The target is the anti-sigma factor antagonist from Bailinhaonella thermotolerans.

Target sequence: MDVSVVRRTADSAELRVCGEVDISTAGVLRMRLHREIDGGRRRLVVDFSGVRFCDASGLRVLVATRNRLLRIGGSLRLSGVSDNLRKILRLTGLEGVFPPTPIPVRP

Starting binder, an 80-residue minibinder: MSRKERIKFLRRKLRAHEKYLEKNPKFKEVLEFFQSNRRDEAYRAAASAVEDILSEEEFDEEDADILDLMILFLEIVEEE

Backbone model:
């Protein structure tokens, strides 16, 4: 699993995740996301277009990161969510938490 | 895997976590409804239990295993 920063400003970042998110990799994902928050970012977008698999460990990282961001007035959004991950979000009641992103506006 | 194989796997794994499930009333309900072929009630209980696990302050390996099993259960019921 790889995590890269696509874009960063003083208060926001977009990260791209590629590969599989499971019990063995979820800790790295958590560290990378929380490192951005520690660095002052309050608005995160995580691009999941390169993610082939995401289990309960991955979902938990996303929820925990979102909850941390909400406590400081920030936000976490997902982009590039596969049909399979969207089904899992729906089944787990998280589709309202991570709604399907409308067409994102990018500079 | 086939639907029958996934159901057999689910039953085996749920038995392996029986003590954990019995300590949590929502998971106990899922087990009881599933064993009684009360699929709609089992589905609602499983969805509620998933929501509870995801909101907990602490999340250990057994919580992760149970969450994955509940997601599998929800998938199986929806495929009907």
């Amino acid at each position: 699993m790889d995590v890269s920063v696509v874009r960063r400003t003083a208060d926001s970042a977009e990260l791209r995740v590629c590969g599989e998110v499971d019990i063995s990799t979820a800790g790295v994902l958590r560290m990378r996301l929380h490192r951005e928050i520690d660095g002052g970012r309050r608005r995160l977008v995580v691009d999941f277009s390169g993610v082939r698999f995401c289990d309960a460990s991955g979902l938990r990282v996303l929820v925990a990161t979102r909850n941390r961001l909400l406590r400081i007035g920030g936000s976490l959004r997902l982009s590039g969510v596969s049909d399979n991950l969207r089904k899992i979000l729906r089944l787990t009641g998280l589709e309202g938490v991570f709604p399907p992103t409308p067409i994102p506006v990018r500079p | 895997m086939s639907r029958k194989e996934r159901i057999k796997f689910l039953r085996r794994k749920l038995r392996a976590h029986e003590k954990y499930l019995e300590k949590n009333p929502k998971f106990k309900e899922v087990l009881e409804f599933f064993q009684s072929n009360r699929r709609d009630e089992a589905y609602r209980a499983a969805a509620s239990a998933v929501e509870d696990i995801l909101s907990e302050e602490e999340f250990d390996e057994e919580d992760a295993d149970i969450l994955d099993l509940m997601i599998l259960f929800l998938e199986i019921v929806e495929e009907e």

All structures and effects described here come from computation, and none has been measured in an experiment.

The first variant is Phe59Tyr, in the loop between the binder's third and fourth helices, where the phenylalanine rests against the target's Ala56 and Arg60. The predicted consequence is weakened binding, and the starting design remains the incumbent. The variant yields no reliable model of the complex, so its contacts cannot be read. The added hydroxyl may be hard to accommodate in this spot, but that is conjecture.

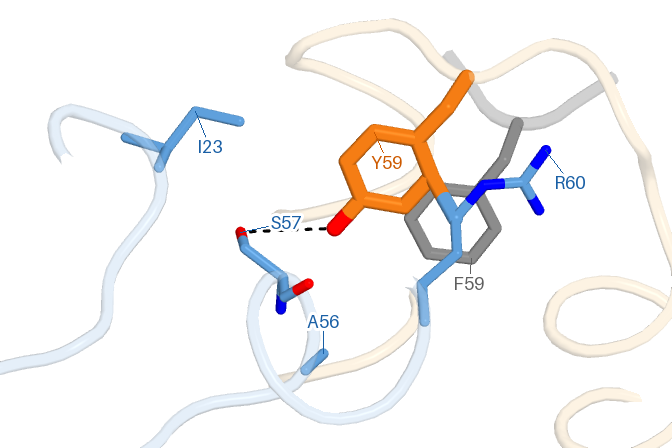
Phe59Tyr is shown with the target's Ile23, Ala56, Ser57 and Arg60, with the old side chain in gray, the new one in orange and target residues in blue. The close-ups each come from a single predicted structure, whose polar contacts are dashed; only those that persist from model to model count as bonds in the text.

Leu67Ile changes a residue of the binder's fourth helix that lies against the target's Ala56. In silico, this variant's affinity improves over the incumbent's, and the substitution is carried forward. Isoleucine keeps the Ala56 contact, while the binder's Leu54 now also reaches the target's Leu59 and Arg60. Moving the branch point closer to the backbone may let the neighboring helix settle more snugly against the target.

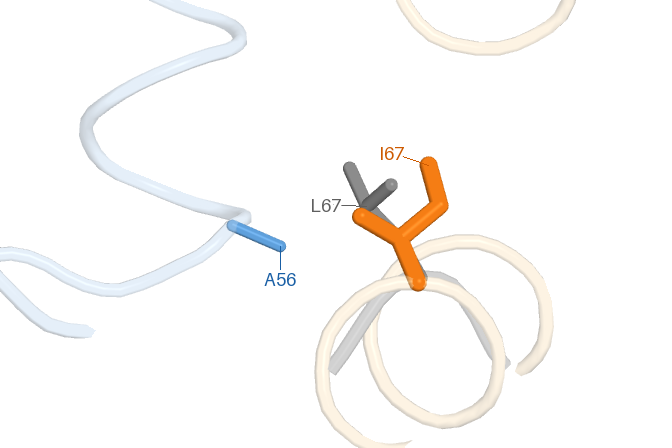
Leu67Ile is shown with the target's Ala56.

Ala47Gln sits in the binder's third helix, where the alanine only grazes the target's Leu91 and Thr92. In this binder, the substitution is predicted to boost binding greatly, and it joins the incumbent. The glutamine lies along Leu91 and hydrogen-bonds to the backbone of the target's Arg90 and Leu91. These residues are near the end of a helix, where backbone carbonyls often lack partners. An amide long enough to reach them probably satisfies those groups while filling space that alanine left empty.

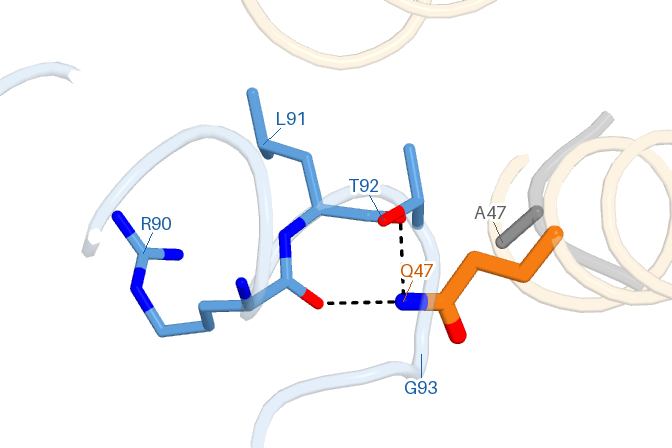
Ala47Gln is shown with the target's Arg90, Leu91, Thr92 and Gly93.

Glu78Asp shortens a side chain near the end of the binder's fourth helix that forms a salt bridge with the target's Arg90 and touches Leu91. The substitution appears detrimental to predicted binding and is dropped. Aspartate retains both interactions, but the binder's Glu75 loses its salt bridge to the target's Lys87. The shorter side chain may require a small shift of the helix to reach Arg90, at the expense of the neighboring charge pair.

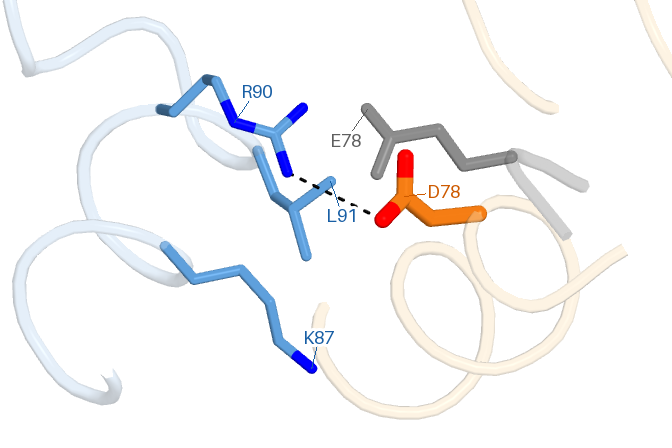
Glu78Asp is shown with the target's Lys87, Arg90 and Leu91.

Gln47Lys + Ser55Asn alters both the glutamine bonded to the backbone of the target's Arg90 and Leu91 and a serine at the end of the binder's third helix that hardly reaches the target's Arg60. Taken together, the substitutions appear binding-neutral in the model, so the incumbent stands. Lysine keeps the hydrogen bond to Arg90 and still lies against Leu91, but no longer bonds to its backbone. Asparagine gains a hydrogen bond to the target's Asn67. A loss at one site may offset a gain at the other, or both may matter little.

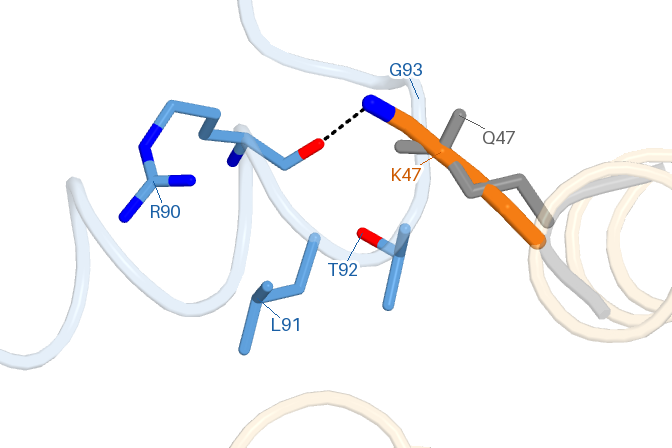
Gln47Lys is shown with the target's Arg90, Leu91, Thr92 and Gly93.

Phe59Ile returns to the binder's loop, where the ring in the incumbent leans on the target's Arg60. The computed consequence is sharply weakened binding, and phenylalanine stays. Isoleucine still touches Arg60, but the backbone hydrogen bond from the binder's Leu54 to that arginine disappears. A flat aromatic ring may hold the arginine in place for its other partners in a way that a branched aliphatic group cannot.

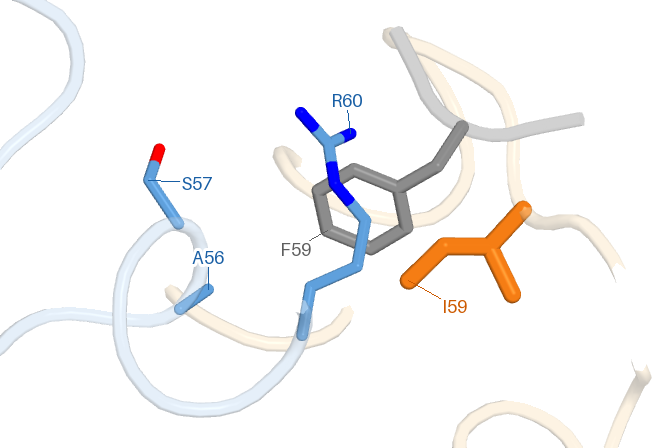
Phe59Ile is shown with the target's Ala56, Ser57 and Arg60.

Ser55Phe puts a large ring in place of the binder serine that makes only glancing contact with the target's Arg60. In silico, the variant's affinity rises above the incumbent's, and it becomes the new incumbent. The phenylalanine settles against the target's Val63, Asn67 and Leu94. The gain probably comes from covering a largely nonpolar patch that serine was too small to reach.

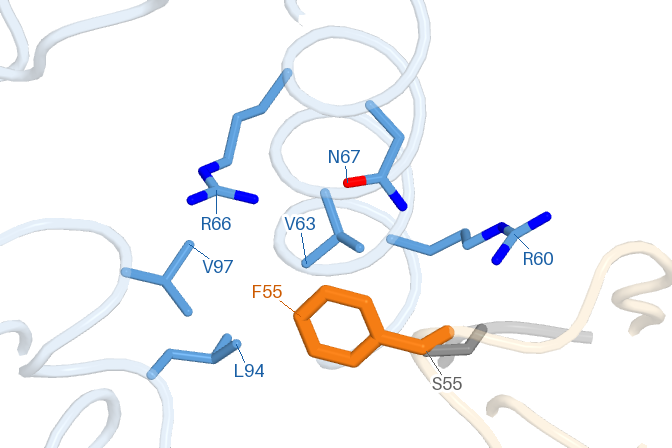
Ser55Phe is shown with the target's Arg60, Val63, Arg66, Asn67, Leu94 and Val97.

Glu51Tyr + Phe55Pro changes two residues of the binder's third helix: a glutamate that touches the target's Gly93, and the phenylalanine covering the target's Val63, Asn67 and Leu94. In this binder, the pair is predicted to reduce binding severely, and neither substitution is kept. Tyrosine contacts Gly93 and Leu94, whereas proline merely brushes the target's Arg60, Val63 and Asn67. The binder's Gln47 also loses its hydrogen bond to the backbone of the target's Arg90. Proline uncovers the patch and may distort the helix end, which makes it a plausible cause, but the tyrosine's share cannot be separated.

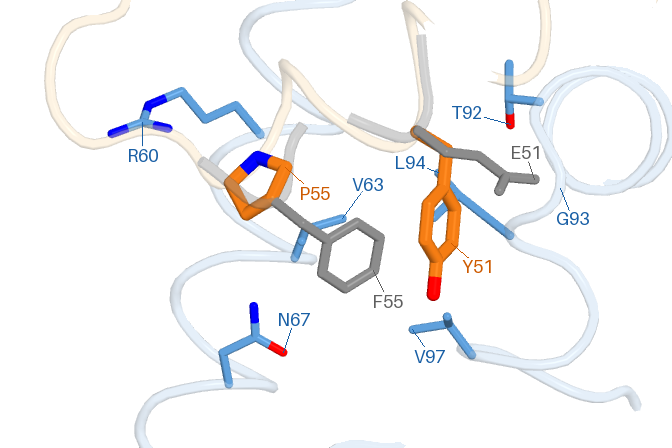
Glu51Tyr + Phe55Pro is shown with the target's Arg60, Val63, Asn67, Thr92, Gly93, Leu94 and Val97.

Ala64Met enlarges a residue early in the binder's fourth helix that is in faint contact with the target's Ala56 and Ser57. The substitution appears strongly detrimental to computed binding and is discarded. Methionine makes fuller contact with both residues and also reaches the target's Ile23, so the contacts alone do not explain the decline. The chains may approach too closely here to take a long side chain without strain.

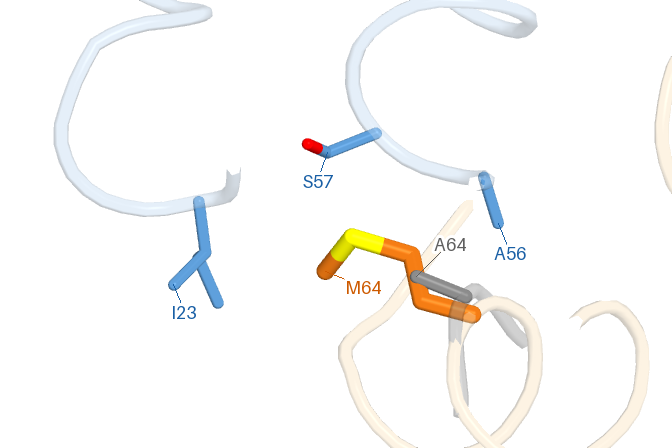
Ala64Met is shown with the target's Ile23, Ala56 and Ser57.

Phe59Asp places a negative charge where the binder's ring lies against the target's Arg60. Taken on its own, it appears to disfavor binding heavily in the model, and the incumbent is unchanged. Aspartate does form a salt bridge with Arg60, and the arginine gains a backbone hydrogen bond from the binder's Glu58 and a contact with its Ile67. However, the binder's Leu54 and Glu56 lose their backbone hydrogen bonds to Arg60, and its Tyr43 comes away from the target's Leu91. An exposed charge pair seems a poor trade for the ring. Since tyrosine and isoleucine also fall short, the position probably needs a side chain that is both flat and wholly nonpolar.

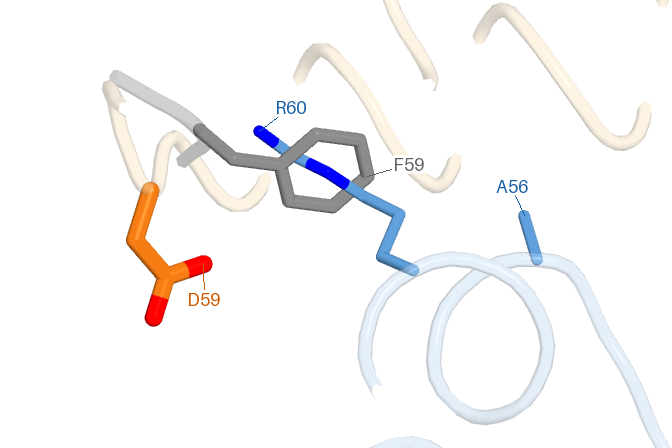
Phe59Asp is shown with the target's Ala56 and Arg60.

Glu56Gly + Ile67Val trims two binder residues: a loop glutamate whose backbone hydrogen-bonds to the target's Arg60, and the isoleucine against the target's Ala56. The predicted consequence is strengthened binding, and both substitutions are carried forward. Each new residue preserves its predecessor's interaction. The binder's Phe59 regains contact with Ala56, while its Glu57 gives up a backbone hydrogen bond to Arg60. Glycine may ease the turn out of the third helix, and valine may leave more room for the ring, but neither can be credited alone.

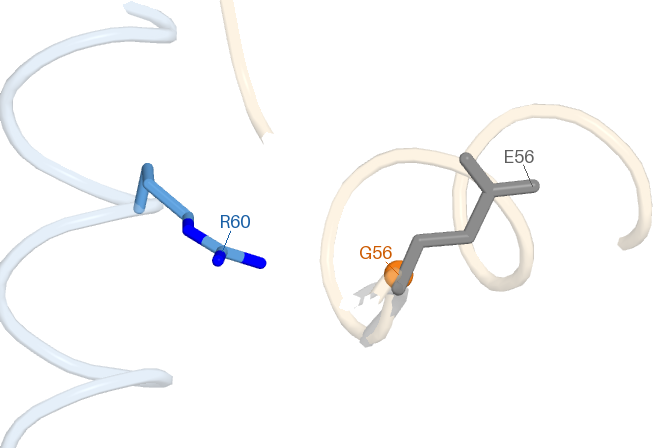
Glu56Gly is shown with the target's Arg60.

Tyr43Phe removes the hydroxyl from a ring in the binder's third helix that rests on the target's Leu91. In silico, the variant's affinity is on par with the incumbent's, and tyrosine is retained. Phenylalanine makes the same contact, and the binder's Ile71 additionally touches the target's Ile88. The hydroxyl therefore seems to contribute little.

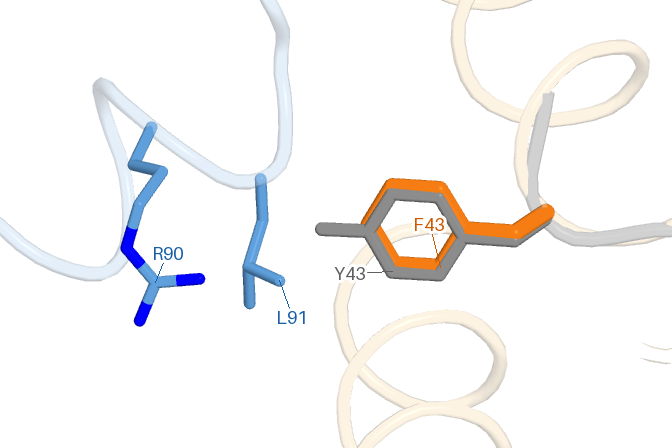
Tyr43Phe is shown with the target's Arg90 and Leu91.

Glu58Ser changes a binder loop residue that scarcely meets the target's Arg60. In this binder, the substitution is not expected to alter binding, and it is not adopted. Serine is just as marginal a contact. Although the glutamate is near an arginine, its charge apparently adds little, consistent with a side chain left mostly in solvent.

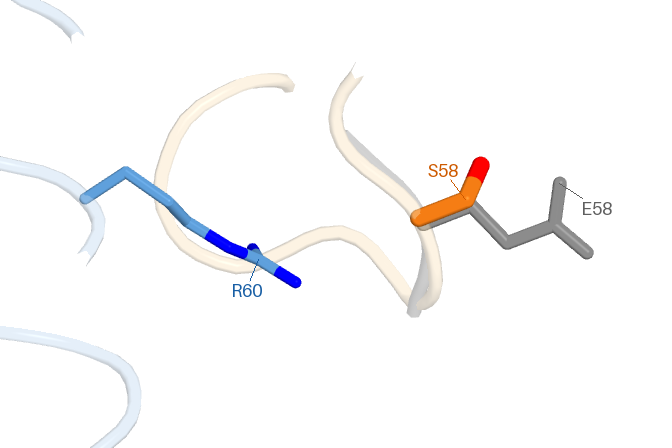
Glu58Ser is shown with the target's Arg60.

Ala45Lys lies in the binder's third helix, at a position with no lasting contact with the target. The substitution appears detrimental to modelled binding, so alanine stays. Lysine finds no steady partner on the target either. Elsewhere, the binder's Gln47 loses contact with the target's Gly93, and its Ile71 picks up the target's Ile88. These shifts do not clearly explain the result, which may reflect an indirect effect on how the binder's helices fit together.

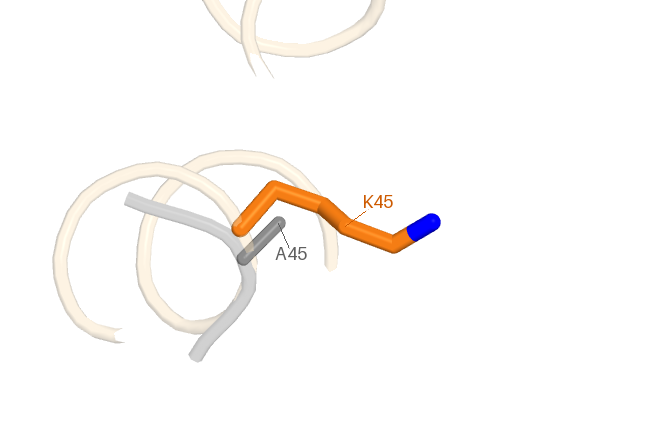
Ala45Lys is shown with no target residue close enough to be drawn.

Glu75Asp shortens a residue in the binder's fourth helix that forms a salt bridge with the target's Lys87 and lies against both Lys87 and Leu91. Taken on its own, it appears binding-neutral by computation, and the incumbent keeps glutamate. Aspartate holds the salt bridge but gives up the packing, and the binder's Glu51 loses contact with the target's Gly93. Charge seems to matter more than length here. That fits the result for Glu78Asp, where predicted binding falls as this same salt bridge is lost.

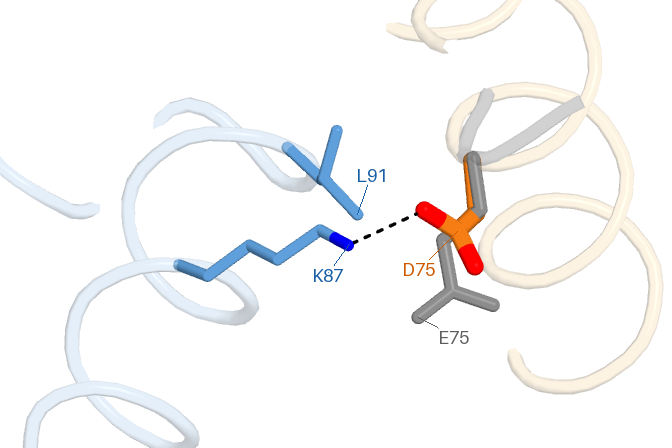
Glu75Asp is shown with the target's Lys87 and Leu91.

Asn37Gly + Glu51Leu combines a change at a binder loop residue that has no stable target contact with one at the glutamate touching the target's Gly93. The predicted consequence is preserved binding, and the incumbent stands. Glycine remains clear of the target, while leucine contacts the target's Leu94 instead of Gly93. The binder's Gln47 gains contact with the target's Thr92, but its Leu54 loses Leu94. One leucine may simply take over from another, with little net gain in buried surface.

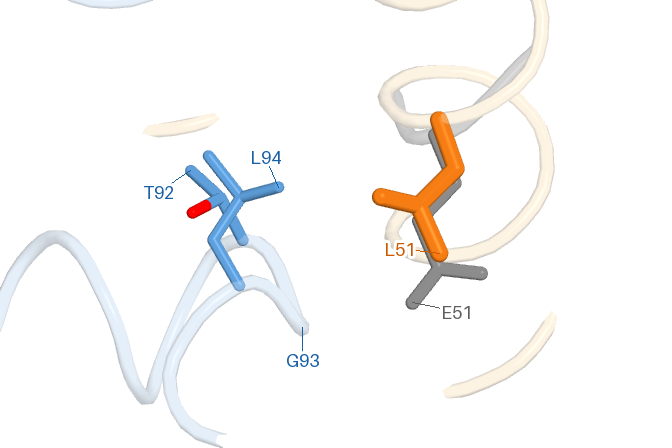
Glu51Leu is shown with the target's Thr92, Gly93 and Leu94.

The best design overall is the incumbent established by Glu56Gly + Ile67Val, which differs from the start by Ala47Gln + Ser55Phe + Glu56Gly + Leu67Val. Its interface is modelled with confidence, and it is predicted to bind far better than the starting design.

Final sequence: MSRKERIKFLRRKLRAHEKYLEKNPKFKEVLEFFQSNRRDEAYRAAQSAVEDILFGEEFDEEDADIVDLMILFLEIVEEE

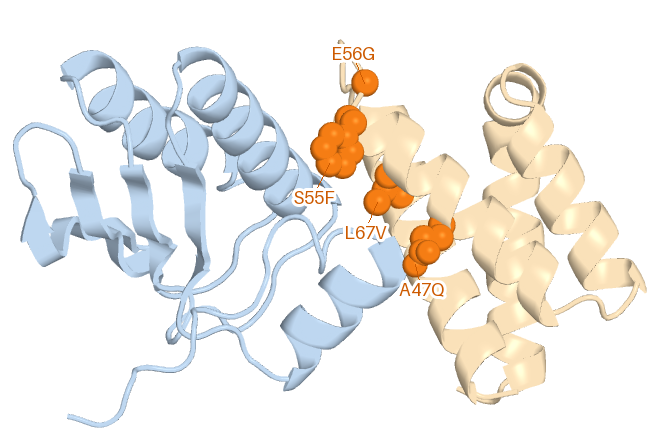
The whole final complex is shown with the target in pale blue, the binder in pale orange and the side chains that differ from the start as orange spheres.

Around the target's Leu91 and Thr92, the predictions favor nonpolar cover edged with polar partners. Binder residues Tyr43, Val50, Ile71 and Leu74 supply the cover, with phenylalanine serving equally at 43. Binder position 47 benefits from a long hydrogen-bond donor, best supported for glutamine, that reaches the backbone of the target's Arg90 and Leu91. The target's Lys87 and Arg90 are matched by acids on the binder: either glutamate or aspartate at 75, and preferably glutamate at 78.

Around the target's Ala56 and Arg60, the predictions favor phenylalanine at binder position 59, backbone hydrogen bonds to the arginine from 54 and 56, a small residue at 64 and a beta-branched one at 67. Valine at 67 and glycine at 56 are supported only as a pair. The binder's Asp68 hydrogen-bonds to the backbone of Ala56 but sits near the like charge of the target's Asp55, a compromise no variant tests. The neighboring target patch of Val63, Asn67 and Leu94 suits a large nonpolar ring at binder position 55.

The predictions argue against tyrosine, isoleucine or aspartate at binder position 59, methionine at 64, aspartate at 78, lysine at 45, and proline at 55 combined with tyrosine at 51. They favor filling the gaps at 47 and 55 while preserving the ring and backbone hydrogen bonds that hold the target's Arg60.